# Reading the interface of a minibinder against an ArsR-type protein

Our target is a protein from a Chloroflexota bacterium that contains an ArsR-type helix-turn-helix domain. Its site is a largely helical surface, rich in leucines and aromatic rings, with charged side chains among them.

The target sequence: MVGGKLSDDLERAVSALHDPTRRAILLDFYMTGAERTVDDVAKAARVHRTVAFSHLERLAALGYLSTSQLRGKSGKPAKLYRLTARPIELSYPMRRFELLAALLATSLKEFGNKGIQVARETGRHYGAGLVNRPATSVQDAFGQIAELGSDYSLEPNDLVVARNCIFREACRQNPEVVSQVHAGLLEGALQQAGLNCQVQPKECHGAGCSFHVVGSSVEALQPAS

The starting binder, 81 residues long: GKKREIRILIRIFVESFSTAFGGDVDVVSRLKSLLESNDFNADTIIRFVFKNFGMSRTERIIVELSIFIFFRLRQDLKADE

Folding the sequences together gives this model.
């Protein structure tokens, strides 16, 4: 029988995904990035409030959701659920490719600015290779790089926010190097999609990363309305 | 020197792959040999890794980036001679 940690991760993922309603609820958090009350979830999943509460509390107990208290406008505080940094992992035997990225990022710092430059330039070339046609909108550009595994959105002040980032673990350990790789990926992809821009990292936390997009095409990045 | 830096780079990549993949000594030894040879390009190394390990799309991106970074940095180190 396999060890406790490996078995725990697999068993946790199976428990979260076994029930179709619980699975849909959890994946909605991943797809939207939303913070939701029990009532929000009950409405979205088309189930009774007590059913939604049970699923949410189980997902929180499994470590996929965390809670905070929303101070209500009209009465008692409401519990607010949001996604944690815990990935859904269904691999056996366990593979630690995120660990590989973190170890390489740490080691590339031994080469100083040269390592960071190489990492950023490599990211730019790789990102350009993901795009095969000019984008017709910001949503189209993000759609062409969706297979990168991060959910991108454009926020006010020319800010791009990445959720569910594939570099999450590596960035936590080495934000300086990894944020430059990610910025390069975005820059290369956006430039190949037809935007005359540069991308610079702003913040990189475990919950997500953000980037400044600057250049003559920045106005074209406005969200579609 | 450049020879020392390239040996450090190879060591870093081999140790990182060994740590990530665990204890498959034969695969790690073969990877080291491929990286030490100047006869192989990035695509050859990438195909070797994909052939010997099942990977999701996310894992492929990380591995490909790592290997491209290795080859680009090695190239830059040689050019500084």
């Amino acid at each position: 029988m396999v060890g406790g940690k490996l078995s725990d991760d697999l068993e946790r993922a199976v428990s979260a995904l076994h029930d179709p309603t619980r699975r849909a609820i959890l994946l909605d958090f991943y797809m939207t990035g939303a913070e939701r009350t029990v009532d929000d979830v009950a409405k979205a999943a088309r189930v009774h409030r007590t059913v939604a509460f049970s699923h949410l509390e189980r997902l929180a107990a499994l470590g996929y959701l965390s809670t905070s208290q929303l101070r209500g406008k009209s009465g008692k505080p409401a519990k607010l659920y949001r996604l944690t940094a815990r990935p859904i992992e269904l691999s056996y035997p366990m593979r630690r490719f995120e660990l590989l990225a973190a170890l390489l990022a740490t080691s590339l710092k031994e080469f100083g600015n040269k390592g960071i430059q190489v990492a950023r330039e490599t990211g730019r070339h790789y990102g350009a290779g993901l795009v095969n046609r000019p984008a017709t909108s910001v949503q189209d550009a993000f759609g062409q790089i969706a297979e990168l595994g991060s959910d991108y959105s454009l926020e006010p002040n020319d800010l791009v926010v990445a959720r569910n980032c594939i570099f999450r673990e590596a960035c936590r350990q080495n934000p300086e190097v990894v944020s430059q790789v990610h910025a390069g990926l975005l820059e290369g992809a956006l430039q190949q999609a037809g935007l005359n821009c540069q991308v610079q990292p702003k913040e990189c936390h475990g919950a997500g990363c953000s980037f400044h997009v600057v250049g003559s095409s920045v106005e074209a990045l406005q969200p579609a309305s | 020197g450049k020879k020392r830096e390239i040996r450090i780079l190879i060591r870093i990549f081999v140790e990182s792959f060994s740590t990530a993949f665990g204890g498959d000594v034969d695969v790690v030894s073969r990877l080291k040999s491929l990286l030490e040879s100047n006869d192989f390009n990035a695509d050859t190394i990438i195909r070797f890794v994909f052939k010997n390990f099942g990977m999701s799309r996310t894992e492929r991106i990380i591995v490909e980036l790592s290997i491209f970074i290795f080859f680009r940095l090695r190239q830059d180190l040689k050019a500084d001679e």

Every structure and outcome here comes from computed models, with nothing measured. A script chooses the swaps, and each variant is built on the running best and compared with it. Residues numbered up to 81 are the binder's; those above 90 are the target's.

At the start, the binder's first helix lies along the target's Leu100, Leu103, Leu104 and Phe111. Its fourth helix runs from Ile166 and Phe97, past Tyr126, to Val118.

## Along the two contact helices

We begin with Phe68Tyr and Leu73Phe, and predicted binding is much weaker. In the starting design, Phe68 rests against Tyr126, and Leu73 against Phe111 and Val118. An added hydroxyl or a bulkier ring may fit poorly there, but the variant has no reliable pose to inspect.

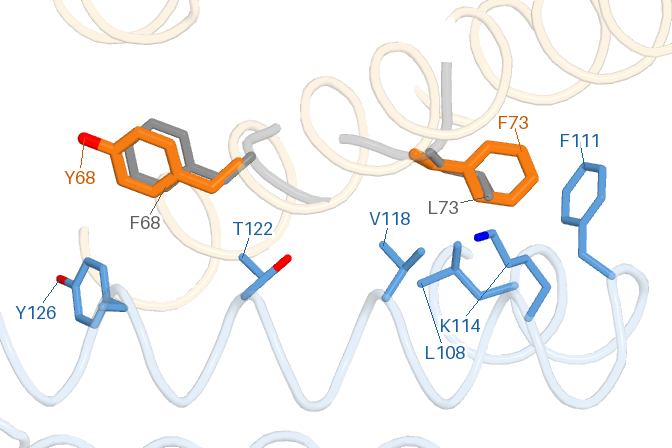
Leu73Phe and Phe68Tyr near target Phe111, Val118 and Tyr126, with old side chains gray, new ones orange and target residues blue. In every panel, a dashed line is a polar contact in that particular model; the description keeps to bonds found in a majority of the models.

Next come Phe13Leu and Asp76Gly. Predicted binding falls sharply, and the model cannot place the binder with confidence. Phe13 normally covers Leu104, while Asp76 only grazes Lys114 and Val118. Leucine offers less surface, and glycine tends to loosen helices, so either could contribute.

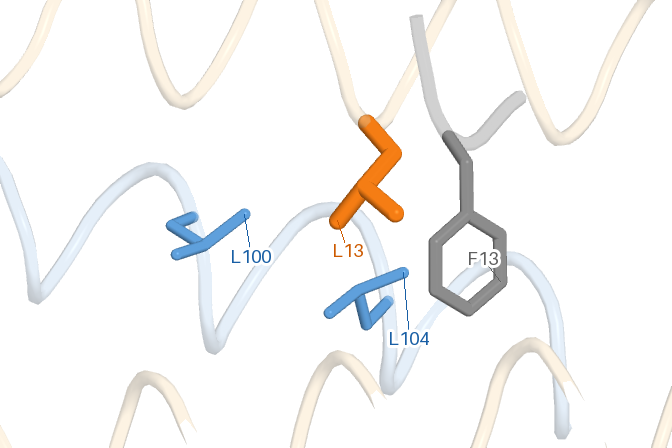
Phe13Leu beside target Leu100 and Leu104.

With Glu64Trp and Asp76Arg, predicted binding is far weaker and the pose uncertain. Tryptophan cannot reproduce the carboxylate through which Glu64 hydrogen-bonds to Tyr126. Arginine, meanwhile, would bring positive charge toward Lys114.

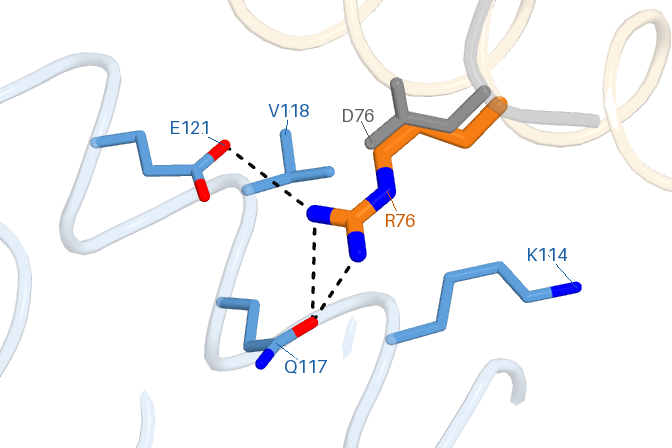
Asp76Arg among target Lys114, Gln117, Val118 and Glu121.

Thr58Trp with Leu65Met gives much weaker predicted binding, with no dependable arrangement. Thr58 sits on Ile166, where a large ring may lack room. Leu65 nestles among Thr122, Tyr126 and Leu185, and flexible methionine may fill that space less well.

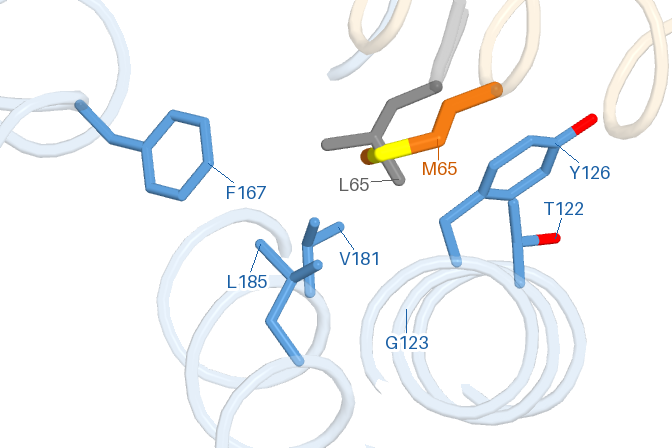
Leu65Met near target Thr122, Tyr126, Phe167 and Leu185.

On the first helix, Ser16Ala and Phe17Leu weaken predicted binding greatly. The original residues touch Leu104 and Leu100, respectively. Both replacements are reasonable neighbors for leucine, and without a trustworthy pose the loss is hard to explain.

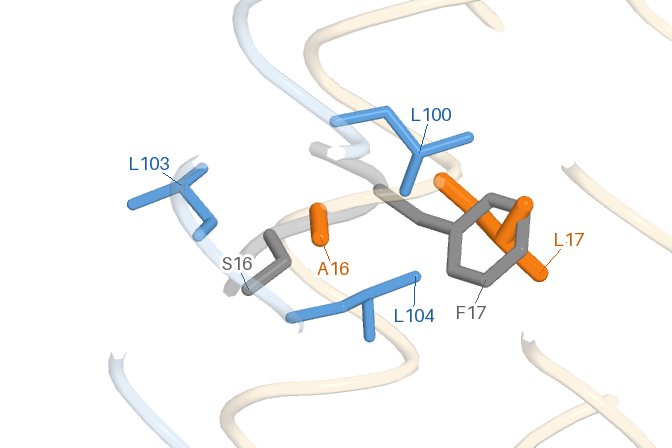
Ser16Ala and Phe17Leu by target Leu100, Leu103 and Leu104.

Now take Phe17Met and Thr19Glu: predicted binding is far weaker, and the placement doubtful. The ring facing Leu100 is gone again, and a charge replaces the threonine that lies against Leu103, plausibly a poor match for that greasy surface.

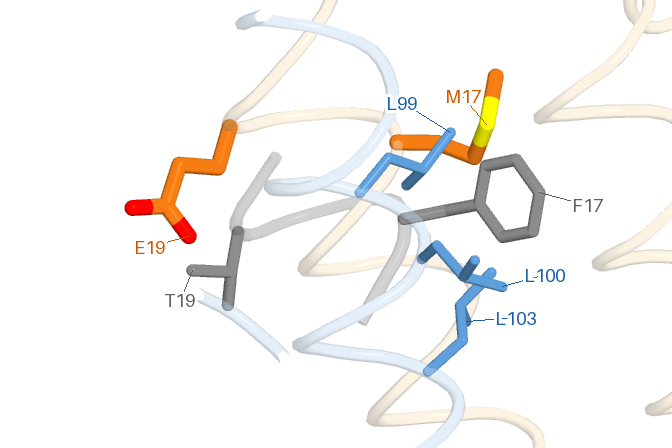
Thr19Glu and Phe17Met opposite target Leu99, Leu100 and Leu103.

Ile69Ala and Asp76Val make predicted binding stronger. Ile69 touches Leu108, Ala119 and Thr122; alanine keeps only Thr122. Val76 settles against Lys114, which aspartate only brushes. Contacts also appear between Ser16 and Leu103, Ser66 and Leu104, and Arg72 and Glu121. Perhaps the smaller residue lets the helix seat differently, though the swaps are not separated. Both carry forward in the new running best.

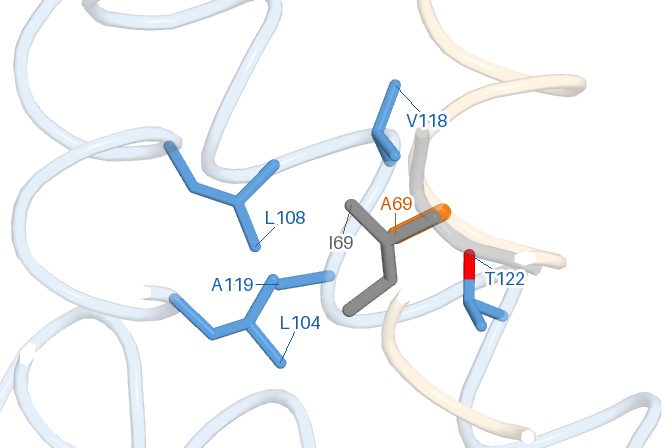
Ile69Ala facing target Leu108, Ala119 and Thr122.

## The ends of the fourth helix and their neighbors

For Thr58Asp with Ile61Thr, predicted binding is much weaker and no convincing pose emerges. In the running best, Thr58 meets Phe97 and Ile166, and Ile61 meets Tyr126 and Leu148. Both swaps add polarity against largely nonpolar partners, a likely cost.

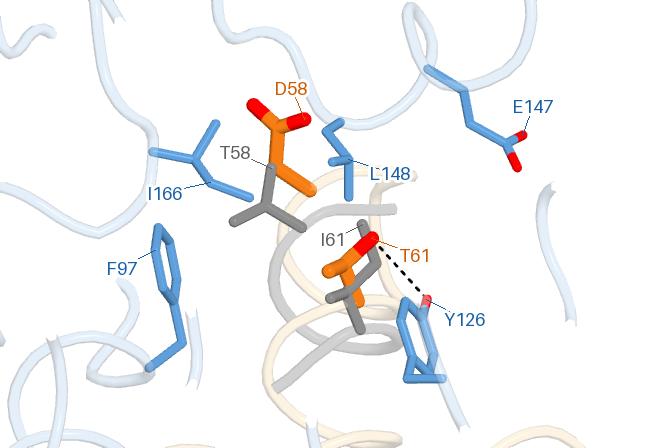
Ile61Thr and Thr58Asp near target Phe97, Tyr126, Leu148 and Ile166.

Pairing Phe17Leu with Arg72Ile leaves predicted binding far weaker, with the pose unresolved. Phe17 only skims Leu100 at this stage, whereas Arg72 lies along Val118 and Glu121. Isoleucine lacks arginine's reach and charge, but Phe17Leu also appears in an earlier large loss, so the cause stays open.

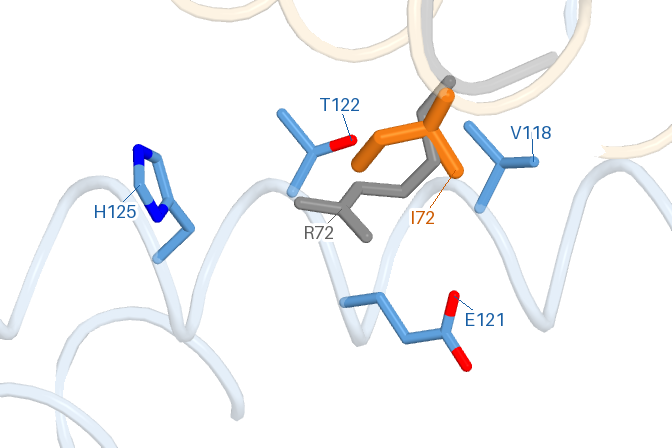
Arg72Ile, laid onto the earlier design's pose, near target Val118 and Glu121.

Then we have Ile12Arg and Glu59Asp, and predicted binding strengthens. Arginine keeps isoleucine's contact with Ser107 and adds a salt bridge to Glu110. The shorter Asp59 stays on Phe97 but gives up the salt bridge to Arg96. Nearby, Phe21 shifts from Leu100 to Phe97, Thr58 leaves Phe97, Phe17 engages Leu100, and Glu5 reaches Phe111. The gain may reflect this wider resettling. The pair joins the running best.

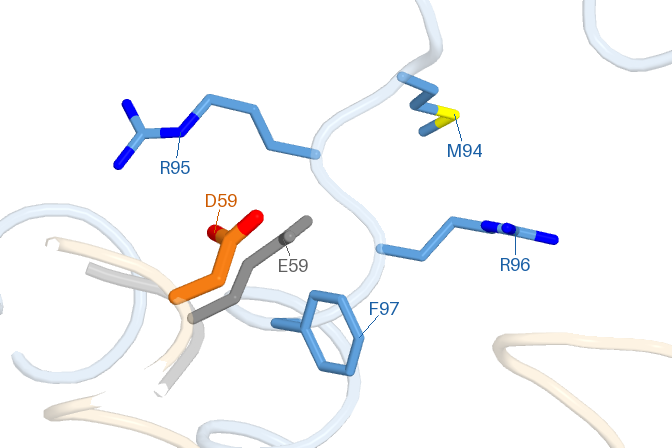
Glu59Asp beside target Arg95, Arg96 and Phe97.

Ala20Asp and Leu65Ser produce a steep drop in predicted binding and an unreliable pose. Ala20 lies by Arg96, which might welcome an acid. Leu65, however, occupies a hydrophobic pocket of Tyr126, Phe167, Val181 and Leu185, which serine would probably leave underfilled.

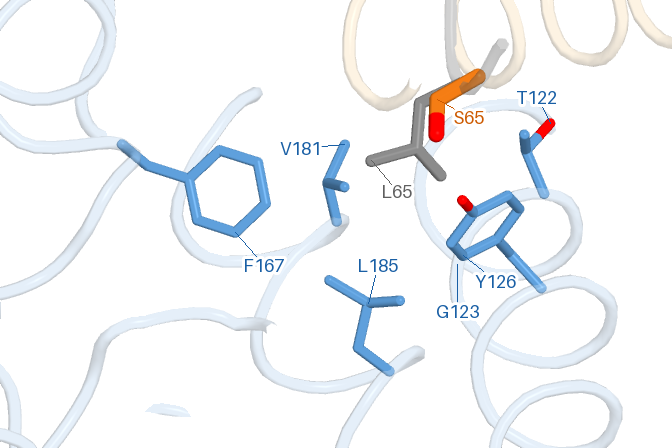
Leu65Ser, laid onto the earlier design's pose, among target Tyr126, Phe167, Val181 and Leu185.

With Ala20Gly and Arg72Lys, predicted binding is weaker. Lysine keeps the contacts with Val118 and Glu121 and even forms a salt bridge to the latter. But glycine nearly loses Arg96, while Leu9 leaves Phe111 and Ser66 leaves Leu104. A new salt bridge need not outweigh lost packing.

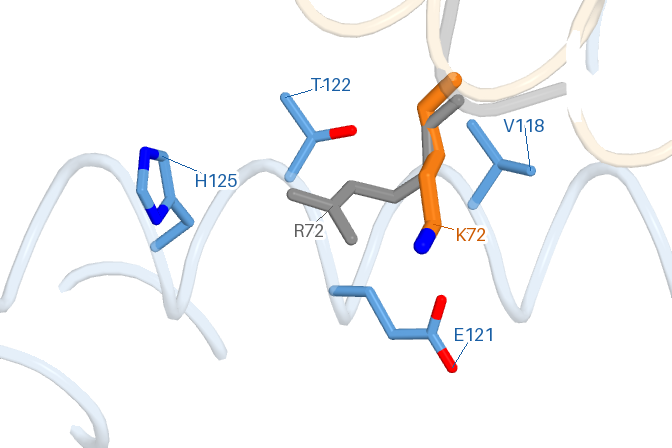
Arg72Lys next to target Val118 and Glu121.

## The central leucine surface and its rim

Thr19Ile and Ser66Met yield stronger predicted binding. Isoleucine keeps threonine's contact with Leu103, offering a wholly nonpolar surface. Where serine touches only Leu104, methionine also reaches Ala101, Ala105 and Val181, apparently filling a hydrophobic recess. Leu73 gains Gly115. There are possible costs: Asp59 approaches the like-charged Glu98, and packing is lost between Ala20 and Arg96, Glu64 and Tyr126, and Leu65 and Leu185. Both swaps enter the running best, sharing the credit.

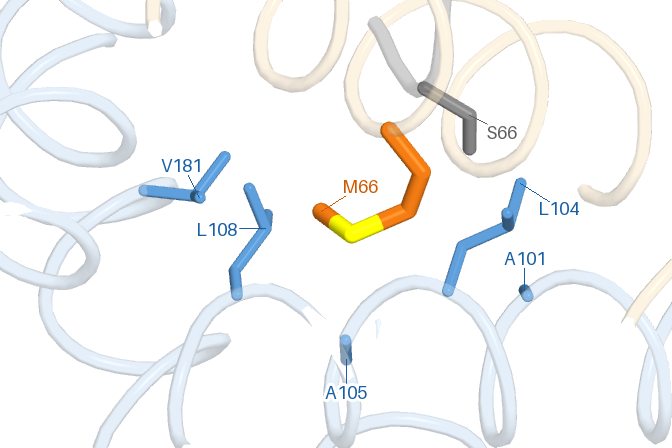
Ser66Met among target Ala101, Leu104, Ala105 and Val181.

Predicted binding weakens with Glu15Asp and Ala20Leu. Neither acid at position 15 holds a steady target contact, and leucine touches Leu100 just as alanine does. Leu65 regains Leu185 but loses Thr122, while Ile8 leaves Phe111 and Val49 leaves Phe97. Extra bulk at position 20 may nudge the binder out of place.

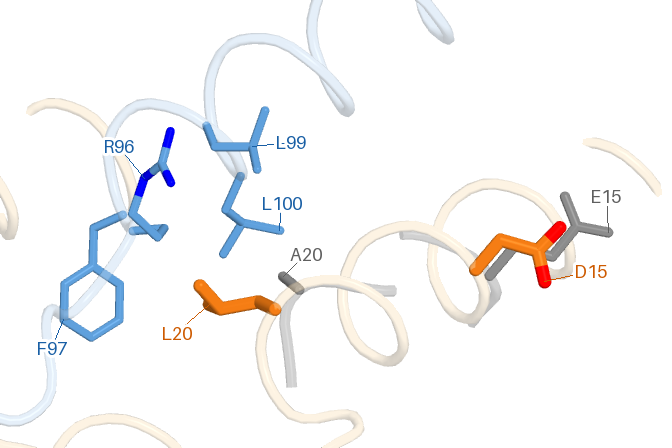
Ala20Leu and Glu15Asp, with target Arg96, Phe97, Leu99 and Leu100.

Glu5Lys and Arg11Asp reverse two charges, and predicted binding is weaker. Position 5 only brushes Phe111 before and after, and position 11 has no lasting partner. Asp59 even gains a salt bridge to Arg95, so the contacts do not explain this result.

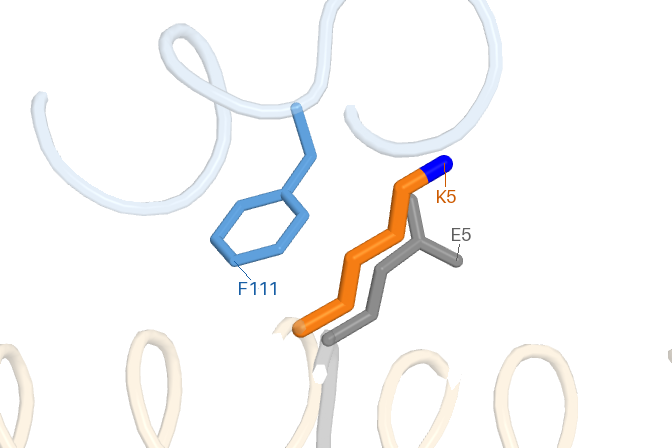
Glu5Lys near target Phe111.

## Around Glu110 and the Ile166 loop

Arg12Met with Thr58Ser leaves predicted binding about unchanged. Methionine lies on Ser107 and Glu110 without arginine's salt bridge, serine keeps threonine's contact with Ile166, and Ile8 loses Phe111. The salt bridge therefore seems dispensable here. The running best stays as it is.

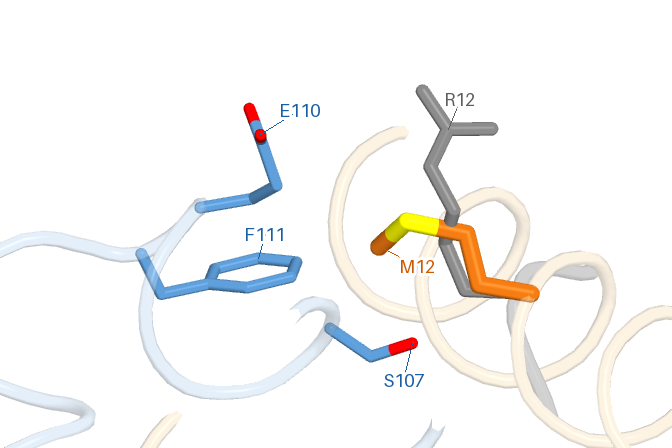
Arg12Met by target Ser107, Glu110 and Phe111.

Under Phe21Tyr and Ile62His, predicted binding becomes much weaker. Tyrosine retains Phe97 and Leu100 but loses Arg96. Histidine keeps isoleucine's partners, Ala101 and Phe167, and adds Ile166, hydrogen-bonding to its backbone. Asp59 pairs with Arg95, and Leu73 leaves Gly115. The contacts alone hardly explain so large a loss; burying polar groups in nonpolar surroundings may be the cost.

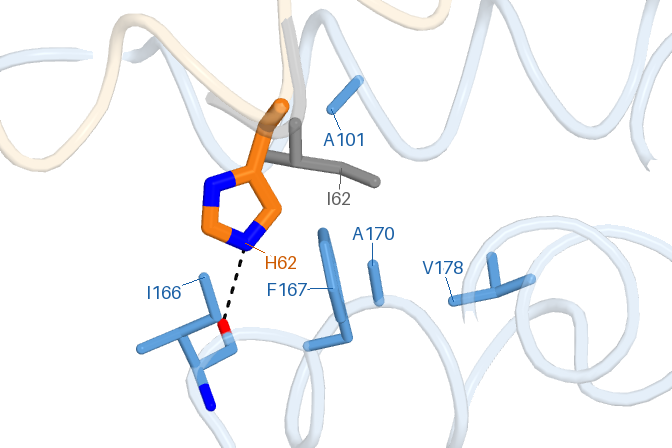
Ile62His near target Ala101, Ile166 and Phe167.

Glu15Asp with Thr58Pro makes little difference to predicted binding, and neither is kept. Position 15 still has no steady partner, proline rests on Ile166 as threonine does, and Leu73 loses Gly115. Proline is often tolerated near the start of a helix. This result also points toward Ala20Leu as the likelier burden in its pairing with Glu15Asp.

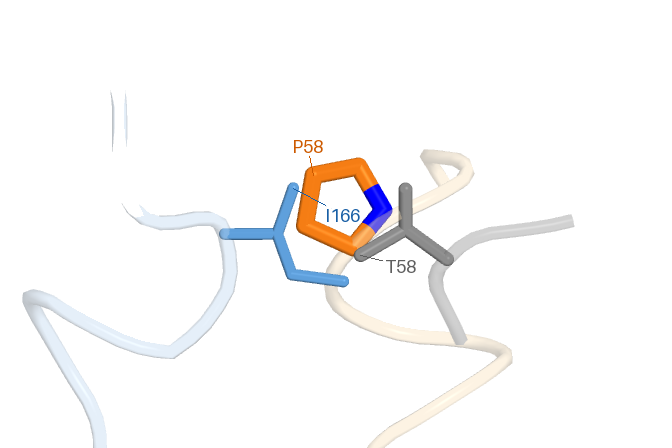
Thr58Pro against target Ile166.

## The whole interface

The best design overall carries Ile12Arg, Thr19Ile, Glu59Asp, Ser66Met, Ile69Ala and Asp76Val. Its predicted binding is much stronger than the starting design's, and its interface is modelled with confidence.

Its sequence: GKKREIRILIRRFVESFSIAFGGDVDVVSRLKSLLESNDFNADTIIRFVFKNFGMSRTDRIIVELMIFAFFRLRQVLKADE

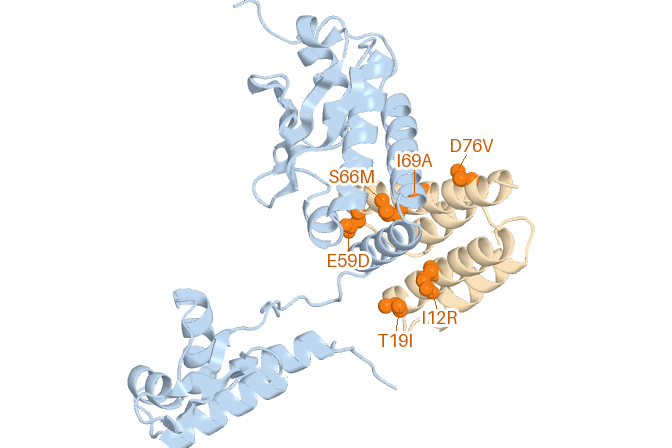
The final complex, with the target pale blue, the binder pale orange and side chains that differ from the start shown as orange spheres.

So what does this target want? Because the swaps come in pairs, preferences at individual positions remain inferences. The predictions favor a nonpolar core on the binder's fourth helix: Ile61, Ile62 and Leu65 around the target's Phe167, a long Met66 reaching between Ala101 and Val181, and a small Ala69 against Leu108 and Thr122. Glu64 and Phe68 attend to Tyr126, while Arg72, Leu73 and Val76 cover the region around Val118.

On the first helix, they favor phenylalanines at 13, 17 and 21 and isoleucine at 19, covering the target's leucines and Phe97. Position 20 does best with alanine; variants that shrink, enlarge or charge it all lose ground. There is more freedom at position 12, which accepts arginine or methionine, and at 58, which accepts small, uncharged threonine, serine or proline.

The predictions argue against putting polar groups into the core, giving up the ring at 17, or placing bulk or charge at 58. Above all, they favor well-fitted nonpolar packing over an extra salt bridge or hydrogen bond that comes at its expense.